# Side-chain choices in a minibinder against a nitrite reductase subunit

The target is the small subunit of bacterial assimilatory nitrite reductase [NAD(P)H]: MAEWKSICELDEIPRMGSRVVRSTSGNIAIFRTSGGEVFALRDQCPHKGGPLSQGLVHGNQVTCPLHGWKLRLDTGEAVAPDEGCTRRYPVRIDSGTVFLQL

The starting design is a 93-residue minibinder: QEKLTKAEKEFIEYYLLLFIDALYLAEEKGMDPEETFKSNFKRYMKSPEERKILRKELLEFDSEKVVELIKKHFPDDADIYIEVFEEMKKENQ

Structure prediction before any mutation:
Amino acid sequence: MAEWKSICELDEIPRMGSRVVRSTSGNIAIFRTSGGEVFALRDQCPHKGGPLSQGLVHGNQVTCPLHGWKLRLDTGEAVAPDEGCTRRYPVRIDSGTVFLQL
Amino acid sequence: QEKLTKAEKEFIEYYLLLFIDALYLAEEKGMDPEETFKSNFKRYMKSPEERKILRKELLEFDSEKVVELIKKHFPDDADIYIEVFEEMKKENQ
């Protein structure tokens, strides 16, 4: 069973922004919405690999800065008419600390 | 409604310079928004001087059209983006 890893404090993730975490399989972007929800996706757009961590966070989506693809933060899936997905990572917040299950 | 931090406002300013700028140029000059997003991203990352130029360009656009684009394309958080845009204009007076 994969172990939960302590990553950072919630306050270190800007609302409507993200924080990048390195892992053995590549970078992970941890997003925080305007409403305070937190999601984690592989920091790689399924289109051409654009850095989702530098994309526009709006509602429950992120728009990649390279070619403007929108992905859902809760599923990692591209919004129609685009197709594809990026990996989503389980996130837990406990007493203001953000955990990832890698 | 909590106040945005300085870092959060800077990130929203980044969005305006990259995405709203590109959408505006697409409507006004028929430019391809996908290629414009890419160009603006490269300019923003290149230097502080390019960031200042992008900011000046955005603030010279028709403000009513900028607000319309924000509402059209990013409705869920439009009020937040508009607030930051209006602050940028006020600071530049």

The site spans the target's P14–S18 stretch, its S53–G59 stretch and its loop around P65, with S34 also contributing. The binder meets it with several helices and loops.

The structures here are predicted, and every verdict on binding is computed from them rather than measured. Each mutant is made from and compared with the reference, the best design so far.

## E8Y

Problem: If the E8Y mutant were built, would it beat the starting design at binding?

Solution: Probably not; it is predicted to fall short. In the binder's first helix, E8 touches target P14, forms a salt bridge with target R15 and hydrogen-bonds to its backbone. The mutant cannot be placed reliably, perhaps because tyrosine lacks that negative charge. The start remains the reference.

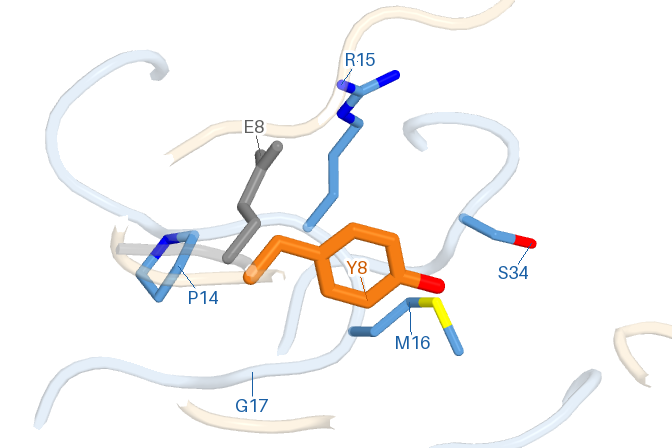
E8Y laid onto the earlier pose, with the old side chain gray, the new one orange and target residues, including P14 and R15, blue. Here and below, any dashes link polar atoms that lie close in one sampled model; the text follows the consensus of the predictions, so the two can differ.

## L18M

Problem: Does L18M weaken binding?

Solution: No, predicted binding looks unaffected. L18, in the binder's first helix, only grazes target P65. Flexible methionine rests against it, and binder F41 reaches target P51, but the added contact brings no evident benefit. The replacement is dropped.

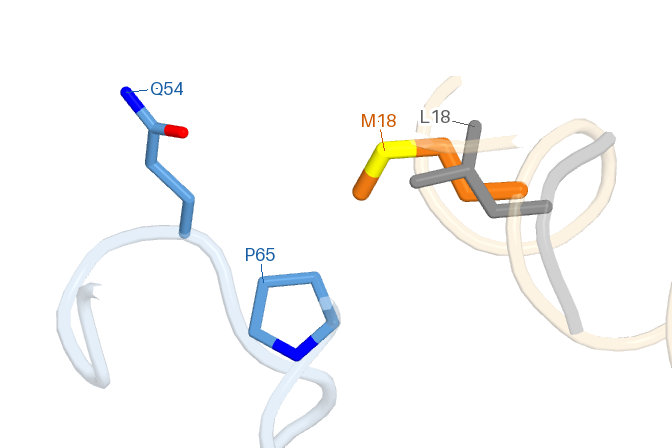
L18M beside target Q54 and P65.

## E34L

Problem: If E34L were made, would binding suffer?

Solution: No, it is expected to hold steady. Either side chain, on the binder's second helix, lies against target H67, suggesting that charge matters little here. Nearby, binder Y15 trades packing against target G55 for M16, and binder F19 loses target T63 and C64. The reference stays.

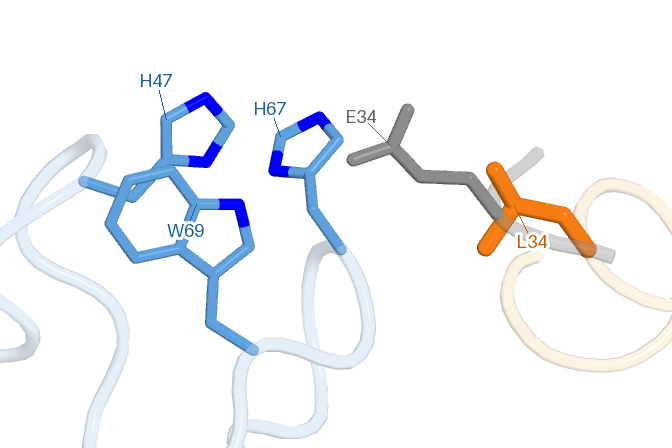
E34L near target H47, H67 and W69.

## Y15M and F41S

Problem: Would a mutant with Y15M and F41S bind better than the reference?

Solution: Probably not; it is modelled as worse. Binder Y15 hydrogen-bonds to the backbone of target M16, G55 and V57, while F41, in the binder's second helix, covers target Q54 and P65. With both rings gone, no dependable pose emerges. Lost packing may contribute, but neither replacement can be blamed alone. Both are dropped.

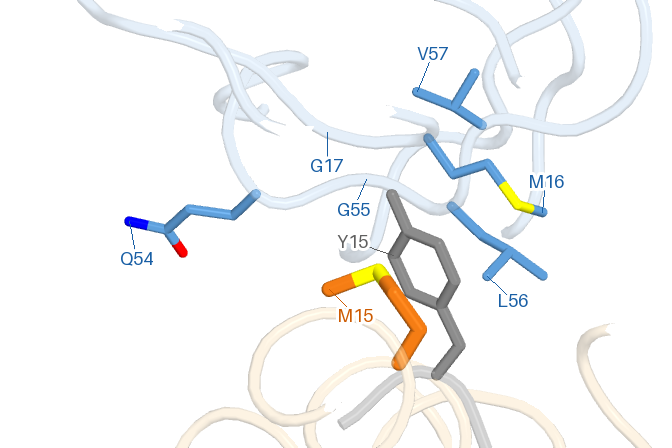
Y15M among target M16, G55, L56 and V57.

## E8D and F19H

Problem: Do E8D and F19H weaken binding?

Solution: Yes, they are predicted to, and the mutant's placement is uncertain. Aspartate keeps the charge but has less reach toward target R15. Histidine brings polarity where binder F19, in the first helix, meets target L56, T63, C64 and P65. Either could be costly, and neither is kept.

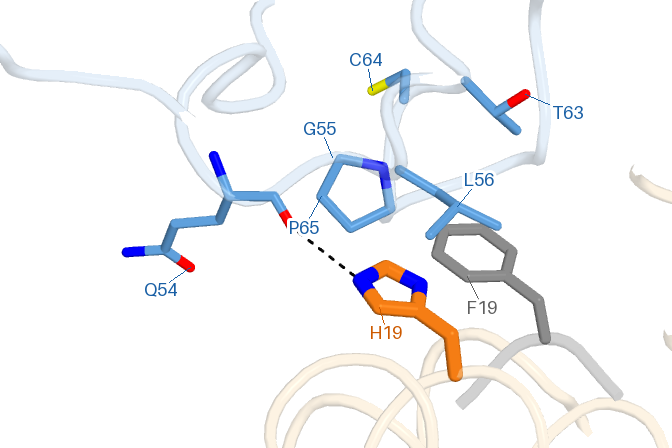
F19H facing target L56, T63, C64 and P65.

## F11R

Problem: Would binding suffer if F11R were made?

Solution: No, predicted binding improves greatly. F11, in the binder's first helix, touches target G17, whereas arginine also reaches target P14. Binder F41 gains target P51 and binder D77 gains target H58, although binder K3 and E8 lose hydrogen bonds to target R15. A long side chain with a polar tip plausibly suits the exposed backbone here. This mutant becomes the reference.

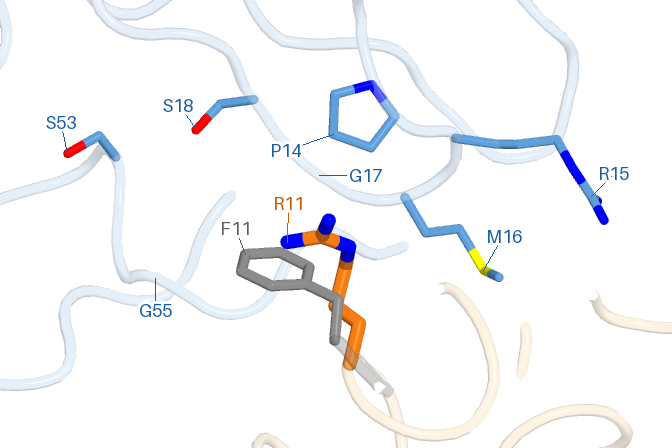
F11R with target P14, G17, S53 and G55.

## L4Q and F74E

Problem: Assuming L4Q and F74E were combined, would the mutant beat the reference?

Solution: Probably not; it is predicted to fall far short. Both positions lie in binder loops: L4 only brushes target R15 and M16, while F74 leans on target L56 and H58. No convincing complex forms. A charge beside that nonpolar leucine is a plausible cause, though untested alone. The reference stands.

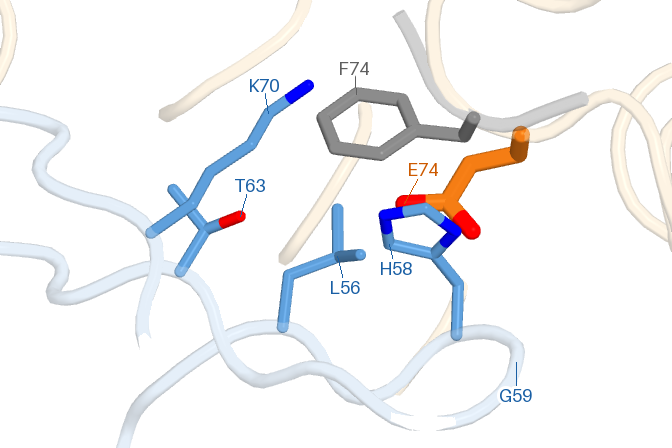
F74E laid onto the earlier pose, near target L56 and H58.

## Y15R and F19Y

Problem: Do Y15R and F19Y weaken binding?

Solution: Yes, severely, according to the prediction. Binder Y15 and F19 both lie against target G55 and L56. A bulky cation and an extra hydroxyl may fit this patch poorly, but without a trustworthy pose that remains an inference. Both are discarded.

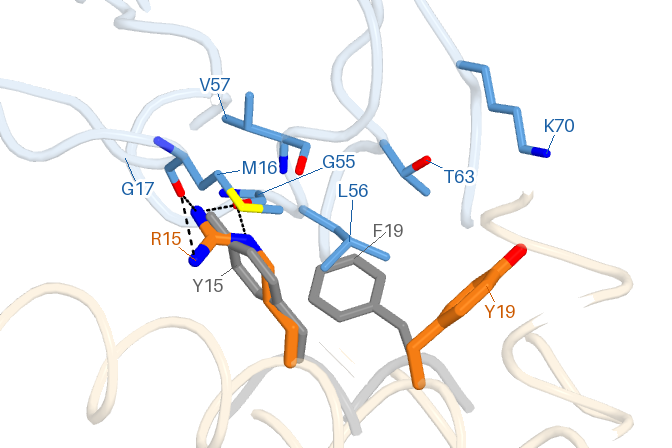
Y15R and F19Y around target G55, L56, V57 and T63.

## Y15S and F41Y

Problem: If Y15S and F41Y were made, would binding suffer?

Solution: No, it is expected to improve. Binder S15 gives up tyrosine's hydrogen bonds to the target backbone but still touches target L56. Binder Y41 keeps the ring's contacts, adds target L66 and hydrogen-bonds to target Q54. Binder K3 and E8 also regain their hydrogen bonds to target R15, so the smaller serine may let the first helix settle differently. The pair enters the reference together.

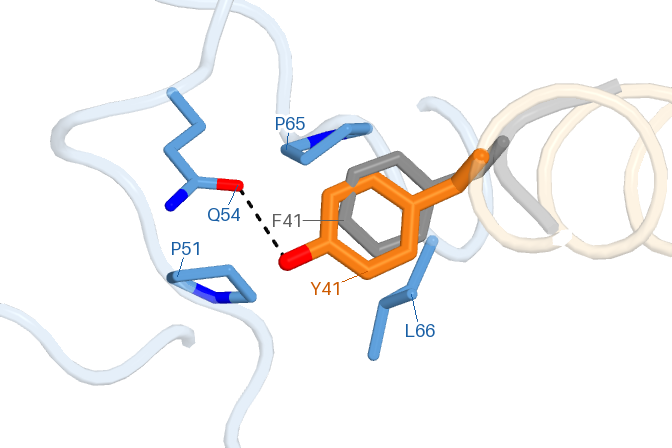
F41Y against target P51, Q54, P65 and L66.

## Y41F and I80L

Problem: Would a mutant carrying Y41F and I80L outbind the reference?

Solution: Probably not; they are predicted to be even. Binder position 41 loses its hydrogen bond to target Q54 but keeps its packing. In the binder's fifth helix, L80 touches target M16 as isoleucine does. The hydroxyl at position 41 therefore seems dispensable. The reference retains Y41 and I80.

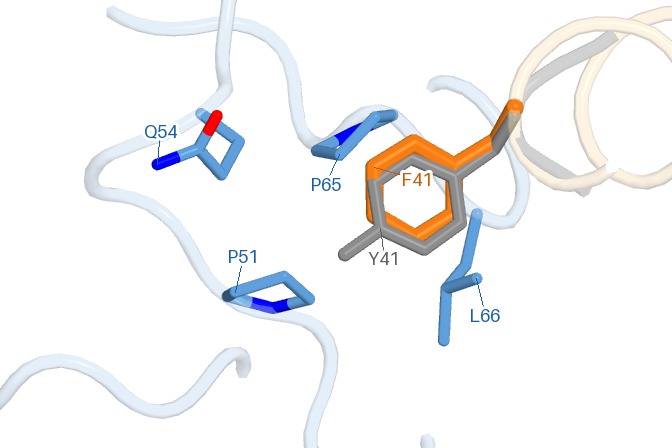
Y41F beside target P51, Q54, P65 and L66.

## Y14K and F74V

Problem: Do Y14K and F74V weaken binding?

Solution: No, they strengthen it in the model. In the binder's first helix, Y14 lies against target Q54 and bonds to its backbone; lysine offers a hydrogen bond to Q54 without the packing. Binder V74 keeps target L56 and H58 but releases T63, while binder F37 shifts from target G68 to P65 and L66. Less bulk may allow a better fit, though neither replacement is isolated. Both are carried forward.

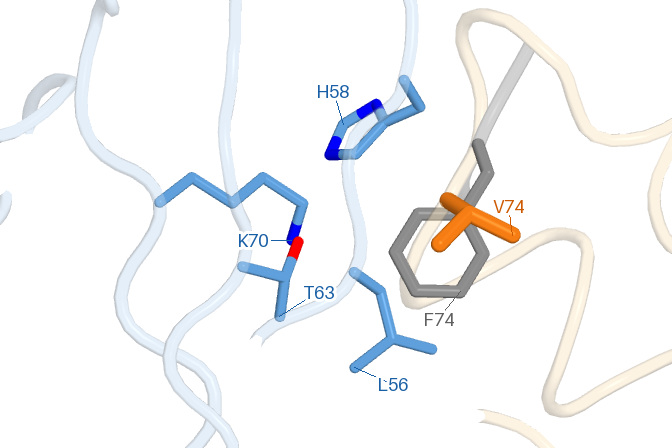
F74V near target L56, H58 and T63.

## F19H and Y81V

Problem: Would binding suffer with F19H and Y81V?

Solution: Yes, it is predicted to. Histidine retains contact with target L56, T63 and P65 but is more polar. Y81, in the binder's fifth helix, touches target L56 and bonds to the backbone of target V57, whereas valine merely skims target M16. Backbone hydrogen bonds from binder K72 and H73 also disappear. Poorer coverage around target L56 may explain the decline, and the reference stays.

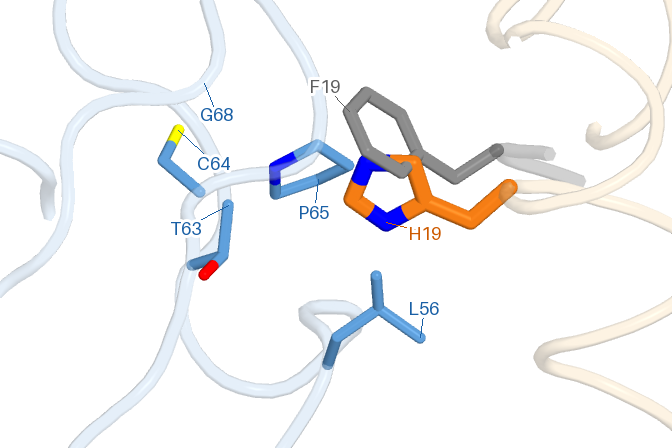
F19H beside target L56, T63 and P65.

## L4D and E8K

Problem: If the mutant with L4D and E8K were built, would it beat the reference?

Solution: Probably not; computed binding is far worse. Binder D4 gains salt bridges with target R15 and R32. However, K8 loses glutamate's salt bridge and hydrogen bond to target R15, and binder K3 and D77 lose hydrogen bonds too. An acid at position 4 apparently cannot offset the charge reversal at 8. Neither is kept.

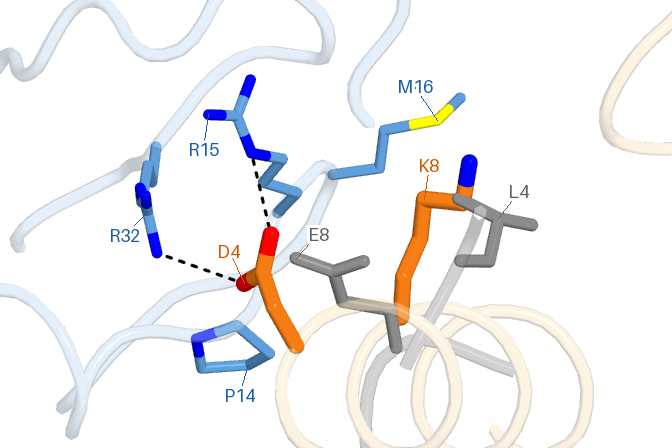
E8K and L4D around target R15, M16 and R32.

## V74F and D77E

Problem: Do V74F and D77E weaken binding?

Solution: Yes, the predicted loss is large. In this binder loop, F74 still meets target L56 and H58, while E77 preserves aspartate's hydrogen bonds to target S34 and G59 and adds contact with target M16. These local contacts do not explain the loss. Larger side chains may shift the binder, since its R11 leaves target P14 and its F37 leaves target P65 and L66. The reference is unchanged.

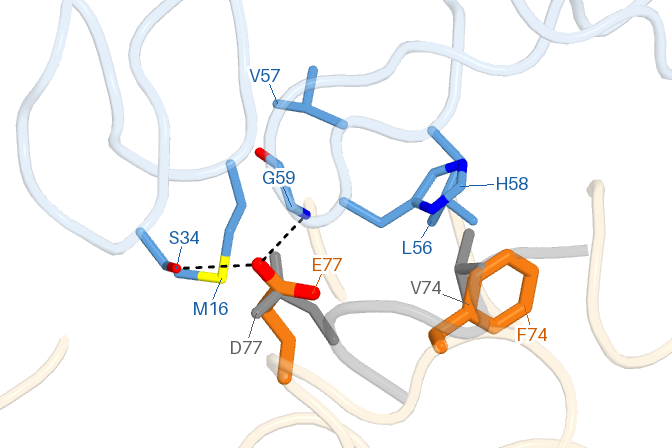
D77E and V74F with target S34, L56, H58 and G59.

## V74F and D77Q

Problem: If V74F and D77Q were made, would binding suffer?

Solution: Yes, it is expected to suffer greatly. Glutamine is longer than binder D77 and uncharged, which may disturb the bonds to target S34 and G59, but the pose is too uncertain to tell. V74F, shared with the previous mutant, could also be responsible. Both replacements are dropped.

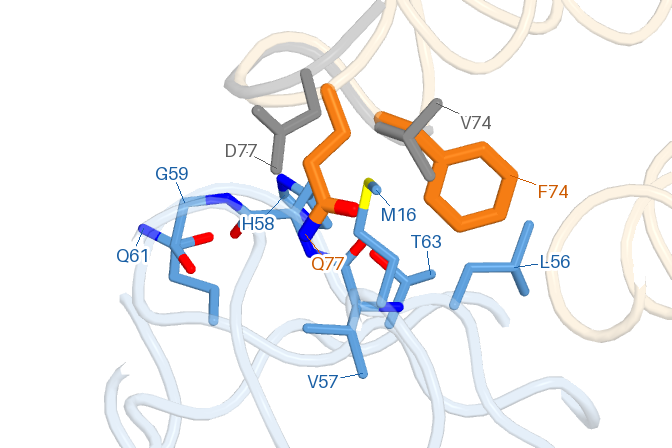
D77Q and V74F laid onto the earlier pose, near target L56, H58 and G59.

## E8H and R11Y

Problem: Would a mutant with E8H and R11Y surpass the reference?

Solution: Probably not; it is predicted to bind far more weakly. Binder H8 touches target R15 without glutamate's salt bridge or hydrogen bond. Binder Y11 still covers target P14 and G17 but lacks the hydrogen bonds that R11 makes in this reference to the backbone of target S53 and G55. Packing seems a poor substitute for these polar links, and the reference stays.

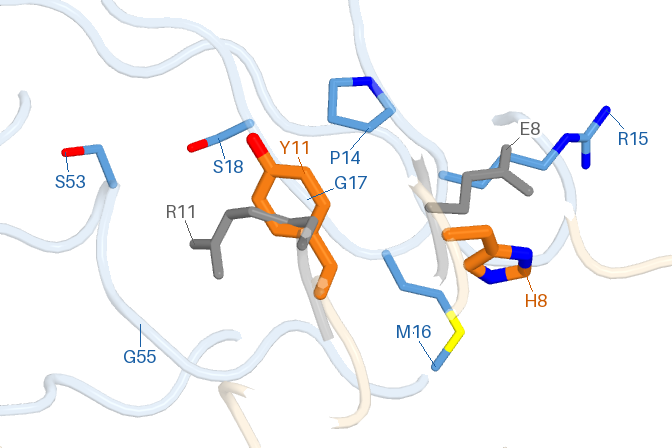
R11Y and E8H among target P14, R15, G17, S53 and G55.

## What this target wants from a binder

The best design carries F11R, Y14K, Y15S, F41Y and F74V. Its interface is modelled with confidence, and its predicted binding is far better than the start's.

Its sequence is: QEKLTKAEKERIEKSLLLFIDALYLAEEKGMDPEETFKSNYKRYMKSPEERKILRKELLEFDSEKVVELIKKHVPDDADIYIEVFEEMKKENQ

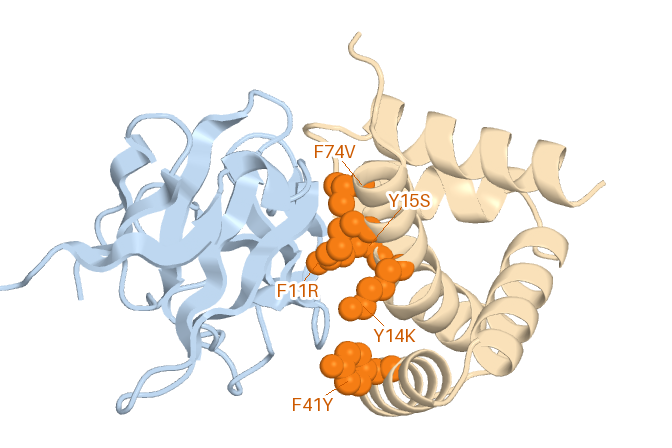
The whole final complex, with the target pale blue, the binder pale orange and side chains that differ from the start as orange spheres.

The predictions favor polar anchors around a nonpolar center. Glutamate at binder position 8 pairs with target R15. Arginine at 11, the only gain traced to a single replacement, reaches the backbone of target S53 and G55. Aspartate at 77 bonds to target S34 and G59.

Around target L56 and P65, they favor binder F19 and Y81. The compact S15 and V74 also fare well, as does K14 beside target Q54, though each is tested only with a partner. Binder position 41 appears to accept either phenylalanine or tyrosine, and positions 18, 34 and 80 tolerate the replacements tried.

The predictions disfavor replacing binder E8. On the less certain evidence of paired replacements, they also disfavor more polar rings at 19, methionine or arginine at 15, an acid at 74, longer side chains at 77, and removing the rings at 41 or 81. Extra contacts alone do not ensure better predicted binding.